The target was a DUF2442 domain-containing protein from Bacteroidota.

Target sequence: MNTLERTLSIINVSFKDNSTMILDLSNKRSVYIPLNEFPVIAALTSEERGDFEIIDDEYLSFLEIDEIYSLKELIG

Starting antibody Fv, numbered sequentially along each chain: VH: QVQLVESGGGVVQPGRSLRLSCAASGFTFSDTAMHWVRQAPGKGLEWVALIFKSPDFQYYSDSVKGRFTISRDNSKNTLYLQLKSLRPDDTAVYYCVGENLGSKRGGSPHWGQGTLVTVSS VL: DIQMTQSPSSLSASIGDRVTITCRASRHINNYLNWYQHKPGRAPKLLIYEASNLEAGVPSRFSGSGSGTDFTFTISSLQPEDFATYYCQQSKRLPFAFGGGTKVDIK

All structures and binding effects described here were computed rather than measured.

Round 1 changed R to G at position H:105 and K to N at position L:92 (H: and L: mark the binder's heavy and light chains; target residues have no prefix). The modeled complex suggested that binding was about the same as at the start, and neither mutation was kept. H:R105 had only grazed E5 and R6, so there was probably little to lose. L:N92 still lay against E73 and added a hydrogen bond to it. Elsewhere, L:L94 gained a backbone hydrogen bond with I68, while H:Y59 lost its bond to the D66 backbone.

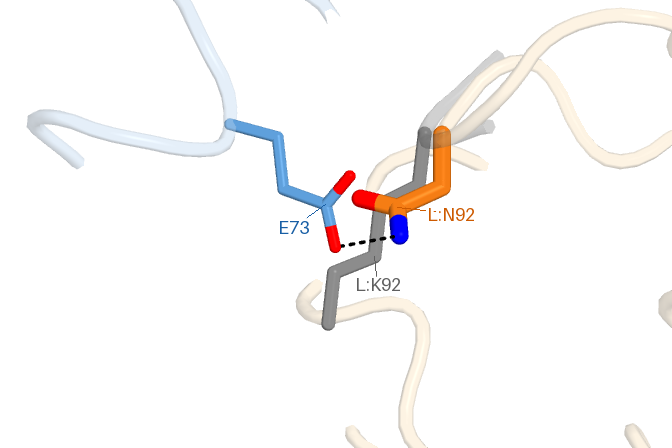
K to N at L:92 beside E73, with the old side chain gray, the new one orange and the target blue. These views use one predicted model apiece and draw its polar contacts as dashes; only those that persist from model to model count as bonds in the text.

Round 2 introduced K to F at position H:53 and K to G at position L:92, which were expected to make binding weaker. H:K53 had rested against D56 and bonded to it through its backbone, while L:K92 had contacted E73. The variant could not be placed reliably, but removing lysines beside acidic residues may have cost attraction.

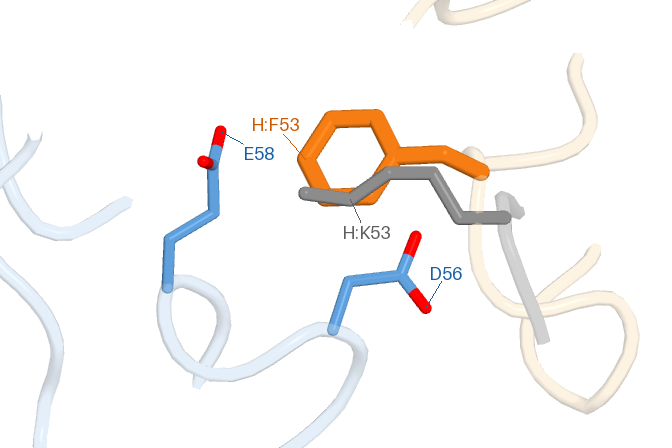
K to F at H:53 near D56 and E58, overlaid on the earlier pose.

Round 3 changed R to Y at both H:105 and L:27. The predicted verdict was roughly neutral, so the starting design stayed. H:Y105 found no stable contact, L:27 exchanged a salt bridge with E67 for a glancing touch on E37, and H:Y59 again lost its bond to D66. Apparently neither lost interaction was essential.

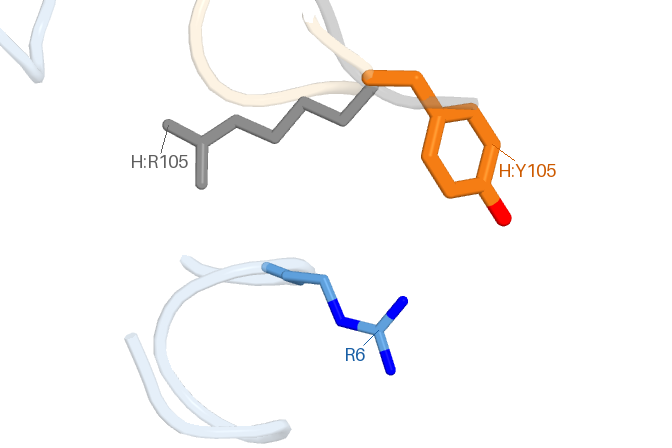
R to Y at H:105 near R6, with the old binder overlaid on the new pose.

Round 4 combined F to L at position H:52 with S to I at position H:54, and modeling suggested looser binding. H:F52 had nestled among I55, D56, Y59 and I68, and H:S54 had hydrogen-bonded to D56. No dependable structure emerged; losing the aromatic ring, the hydroxyl or both could have been responsible.

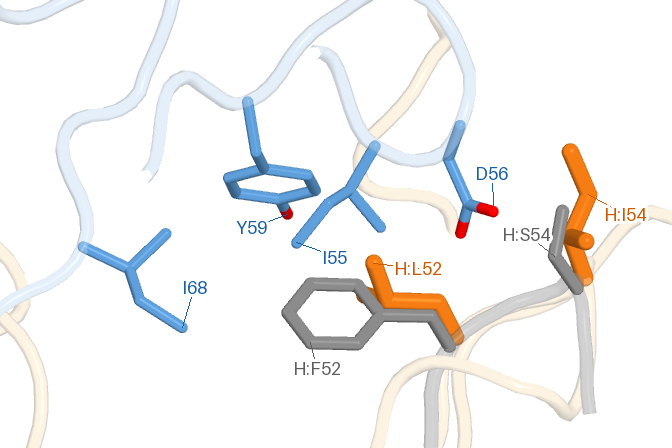
F to L at H:52 and S to I at H:54 with I55, D56, Y59 and I68, overlaid on the earlier pose.

In round 5, adding F to Y at position H:52 and R to G at position L:93 was predicted to weaken binding. L:R93 had formed salt bridges with E67 and E73 and leaned on Y69, which glycine could not reproduce. Tyrosine also brought a hydroxyl to a largely hydrophobic patch. With the new arrangement uncertain, either explanation remained possible.

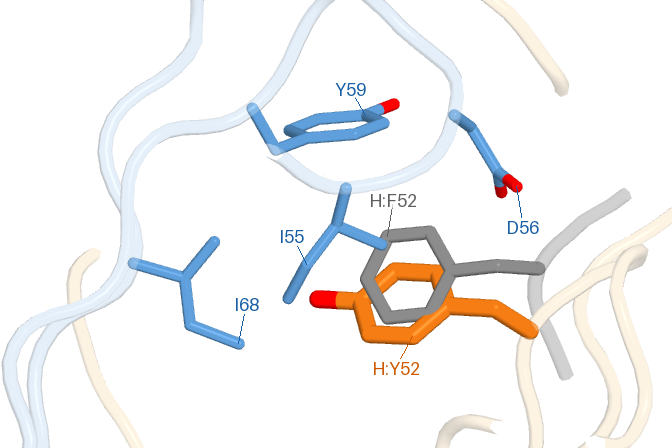
F to Y at H:52 among I55, D56, Y59 and I68.

Round 6 changed R to V at position H:105 and E to I at position L:50. The pair was computed to be strongly stabilizing, and this variant became the best design so far. H:V105 made no persistent contact, while L:50 traded a salt bridge with K72 for hydrophobic contact with the target's L4.

The binder also shifted. L:N30 bonded to the G76 backbone, the L:S91 backbone bonded to K72, and L:K92 settled against K72. The bond from H:Y59 to D66, the L:R27 salt bridge and the contact of L:R93 with Y69 disappeared. The new packing and repositioning plausibly outweighed these losses, although neither mutation was tested alone.

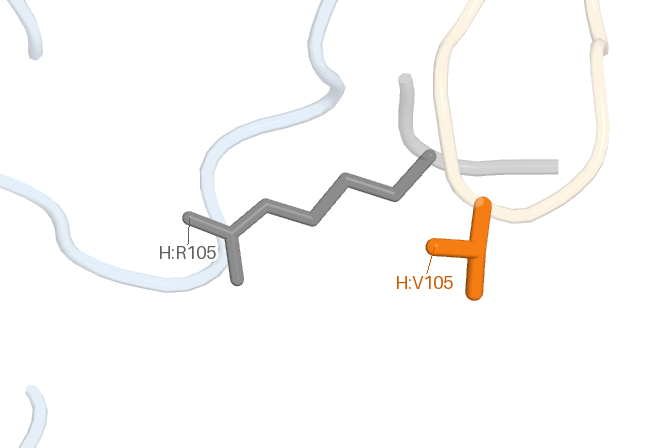
R to V at H:105, with the old binder overlaid on the new pose and no target residue near enough to draw.

Round 7 paired F to Y at position H:52 with R to I at position L:93. The model indicated much looser binding than for the best design so far. It gave no trustworthy geometry, but as in round 5, the ring facing I55, Y59 and I68 had become more polar, and the charge bridging E67 and E73 had gone.

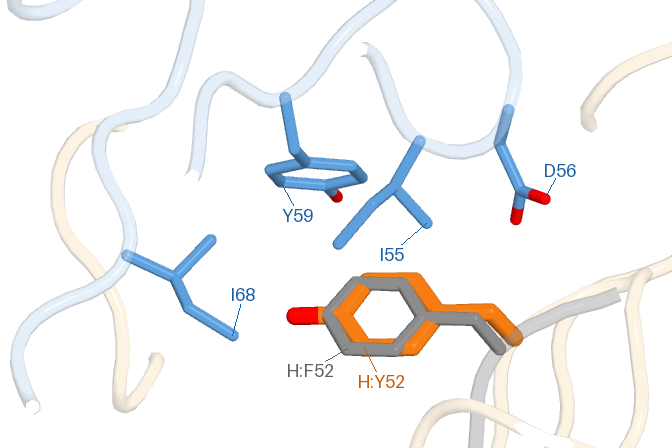
F to Y at H:52, shown with I55, D56, Y59 and I68.

In round 8, S to Y at position H:54 and Y to F at position H:59 were expected to make binding far weaker. The H:S54 backbone had bonded to D56, and H:Y59 had rested on I68. The new contacts were unresolved, though a bulky replacement for serine may have crowded the loop beside D56.

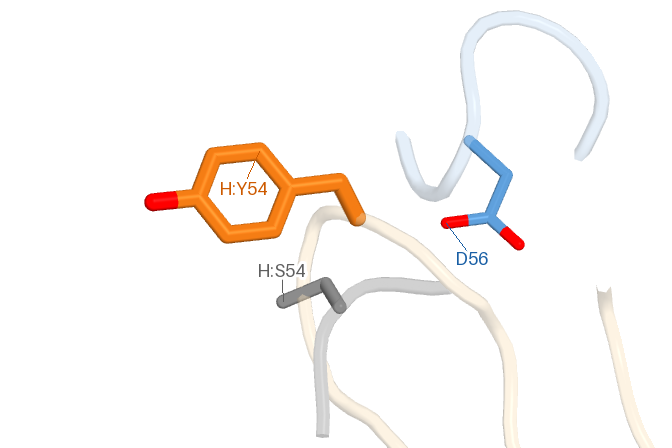
S to Y at H:54 beside D56, overlaid on the earlier pose.

Round 9 changed F to H at position H:52 and P to R at position H:109, with a strongly destabilizing predicted effect. The binder's placement was unclear. Histidine probably suited the hydrophobic patch less well than phenylalanine, while arginine replaced a compact proline against T3 with a long, charged side chain.

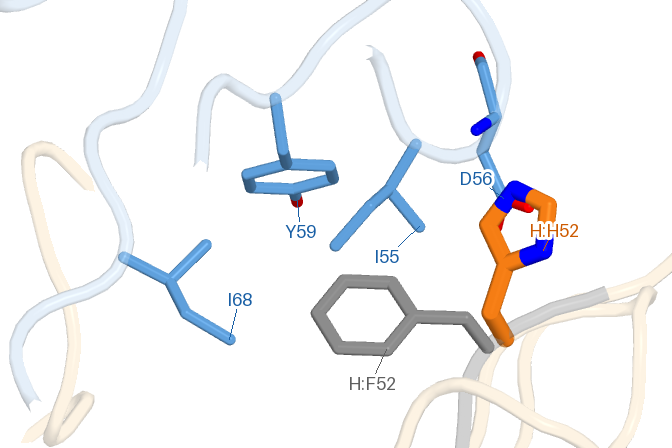
F to H at H:52 with I55, D56, Y59 and I68, overlaid on the earlier pose.

Round 10 introduced P to F at position H:109 and L to S at position L:94, and modeling pointed to much looser binding. L:L94 had covered Y59 and I68, a job for which small, polar serine seemed poorly suited. Added bulk near T3 might also have mattered, but no reliable structure separated these possibilities.

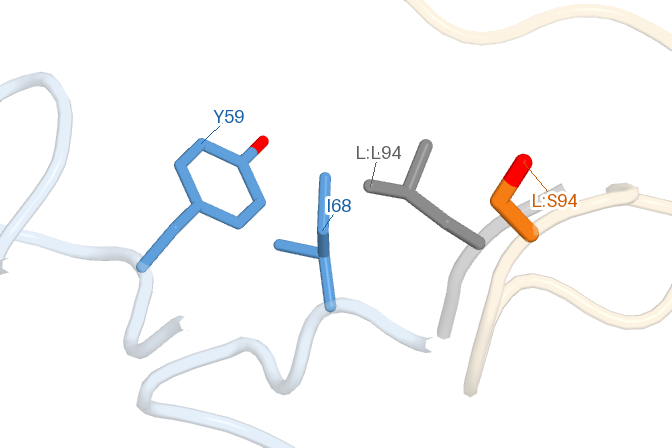
L to S at L:94 beside Y59 and I68.

In round 11, adding K to F at position H:53 and Y to D at position L:32 was predicted to weaken binding greatly. H:K53 had adjoined D56, and L:Y32 had lain along K72. Aspartate could in principle have paired with K72, but no credible complex showed this, and both the aromatic surface and the charge near D56 had been removed.

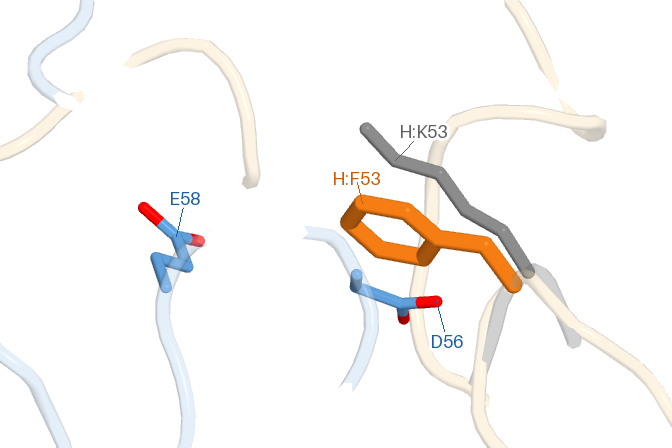
K to F at H:53 beside D56 and E58.

Round 12 changed K to Y at position H:53 and Y to K at position H:59. The computed verdict was strongly destabilizing. The variant's contacts remained uncertain, but the exchange plausibly mismatched both sites, taking positive charge away from D56 and putting it beside hydrophobic I68.

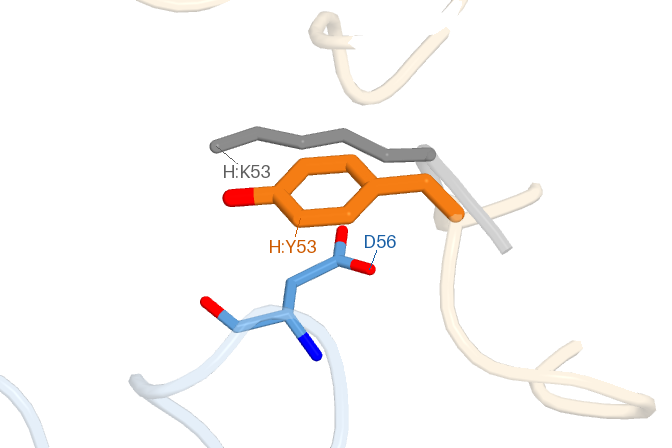
K to Y at H:53 beside D56, overlaid on the earlier pose.

Round 13 made a single mutation, G to L at position H:106, which the model suggested loosened binding sharply. H:G106 had merely brushed the target's L4, so lost contact did not explain the result. Although the variant could not be positioned with confidence, the loop may have needed glycine's small size or unusual backbone freedom.

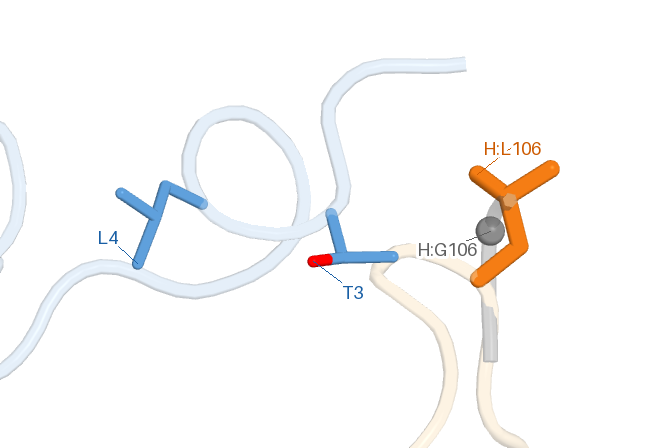
G to L at H:106 near the target's T3 and L4.

In round 14, G to L at position H:106 together with R to E at position L:93 was expected to make binding far weaker. No clear arrangement emerged. Glutamate would probably have repelled E67 and E73, but the H:106 mutation had been very damaging alone, so the cost of reversing the charge was unknown.

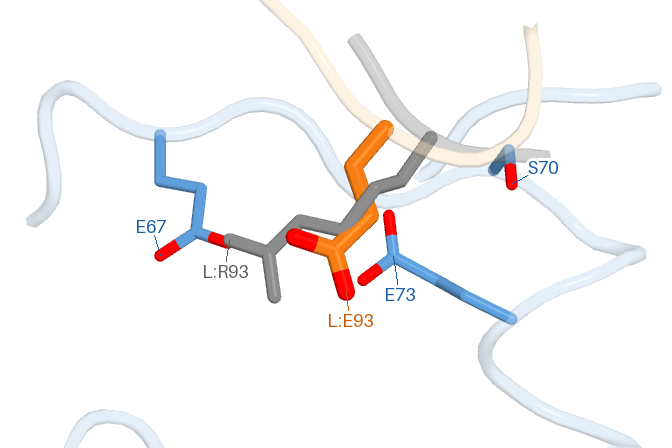
R to E at L:93 with E67, S70 and E73, overlaid on the earlier pose.

Round 15 changed only K to R at position H:53, and the prediction was strongly destabilizing. The positive charge beside D56 was preserved, yet the complex could no longer be modeled reliably. Charge alone therefore seemed insufficient; arginine's broad, flat tip may have fitted less well than lysine's slender one.

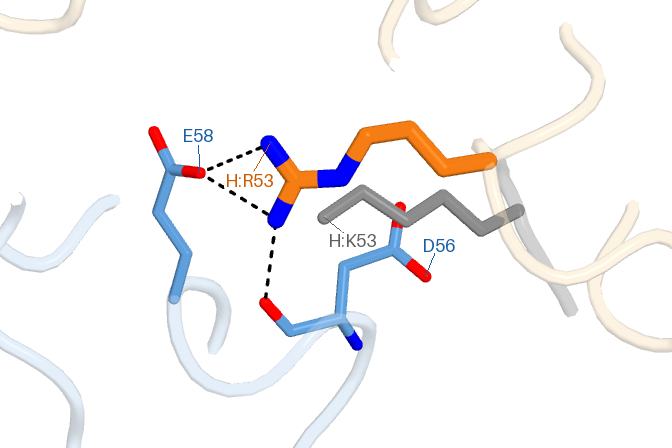
K to R at H:53 beside D56 and E58.

Round 16 changed only R to K at position L:93. The modeled complex suggested tighter binding, and the mutation was carried forward. Lysine kept the salt bridges with E67 and E73 and the packing against E73, so these contacts did not explain the gain. The binder shifted, perhaps because the smaller charged group allowed a better overall fit.

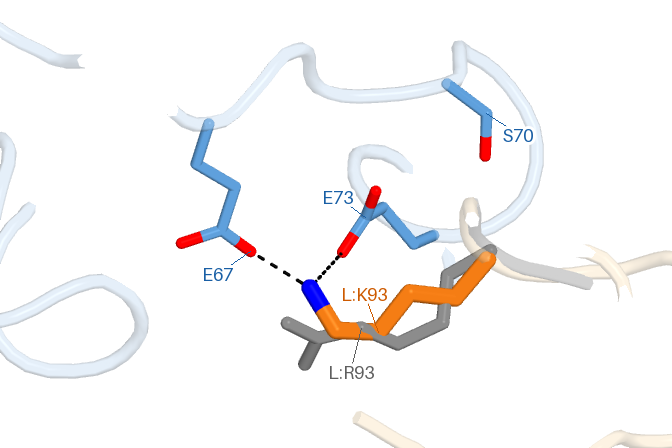
R to K at L:93 with E67, S70 and E73.

In round 17, adding P to D at position H:109 and K to F at position L:92 was predicted to make binding tighter, and both were kept. H:P109 had by then lost steady contact with the target, whereas H:D109 hydrogen-bonded to the M1 backbone. L:F92 retained the backbone bond to S70 and the packing on K72 and E73. As the binder moved again, H:H35 met M1, and H:E99 contacted and hydrogen-bonded to N2. A closer hold on the target's N-terminus was a plausible cause, though the two mutations were not separated.

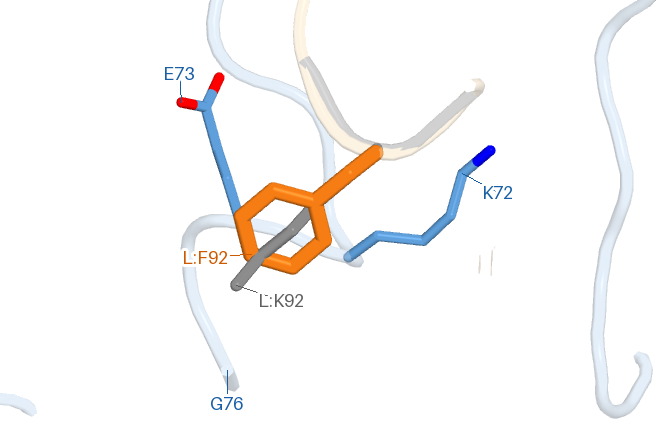
K to F at L:92 with K72, E73 and G76.

This design was the best overall and was predicted, with a confidently modeled interface, to bind far better than the start. It carried H:V105, H:D109, L:I50, L:F92 and L:K93.

Final sequence: VH: QVQLVESGGGVVQPGRSLRLSCAASGFTFSDTAMHWVRQAPGKGLEWVALIFKSPDFQYYSDSVKGRFTISRDNSKNTLYLQLKSLRPDDTAVYYCVGENLGSKVGGSDHWGQGTLVTVSS VL: DIQMTQSPSSLSASIGDRVTITCRASRHINNYLNWYQHKPGRAPKLLIYIASNLEAGVPSRFSGSGSGTDFTFTISSLQPEDFATYYCQQSFKLPFAFGGGTKVDIK

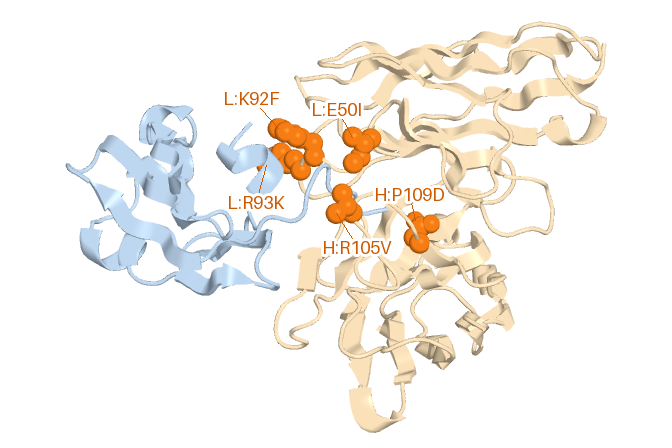
The whole final complex, with the target pale blue, the binder pale orange and the side chains that differ from the start as orange spheres.

Taken together, the predictions favored hydrophobic cover for I55, Y59 and I68, supplied by H:F52 and L:L94 with help from H:F57 and H:Y59. Beside D56 they favored lysine at H:53 and a small serine at H:54, both bonding through the backbone. E67 and E73 were best matched by a positive residue at L:93, lysine more than arginine, while aromatic L:Y32 and L:F92 lay against K72. At the target's N-terminal stretch, the favored design combined hydrophobic L:I50 and H:V105, a hydrogen-bonding aspartate at H:109, and glycine at H:106, whose backbone bonded to that of the target's L4.

The clearest things to avoid, each predicted to be harmful alone, were leucine at H:106 and arginine at H:53. Paired mutations argued more tentatively against replacing H:F52, putting aromatics at H:53, enlarging H:S54, stripping the large side chains from L:32 or L:94, or removing the positive charge at L:93.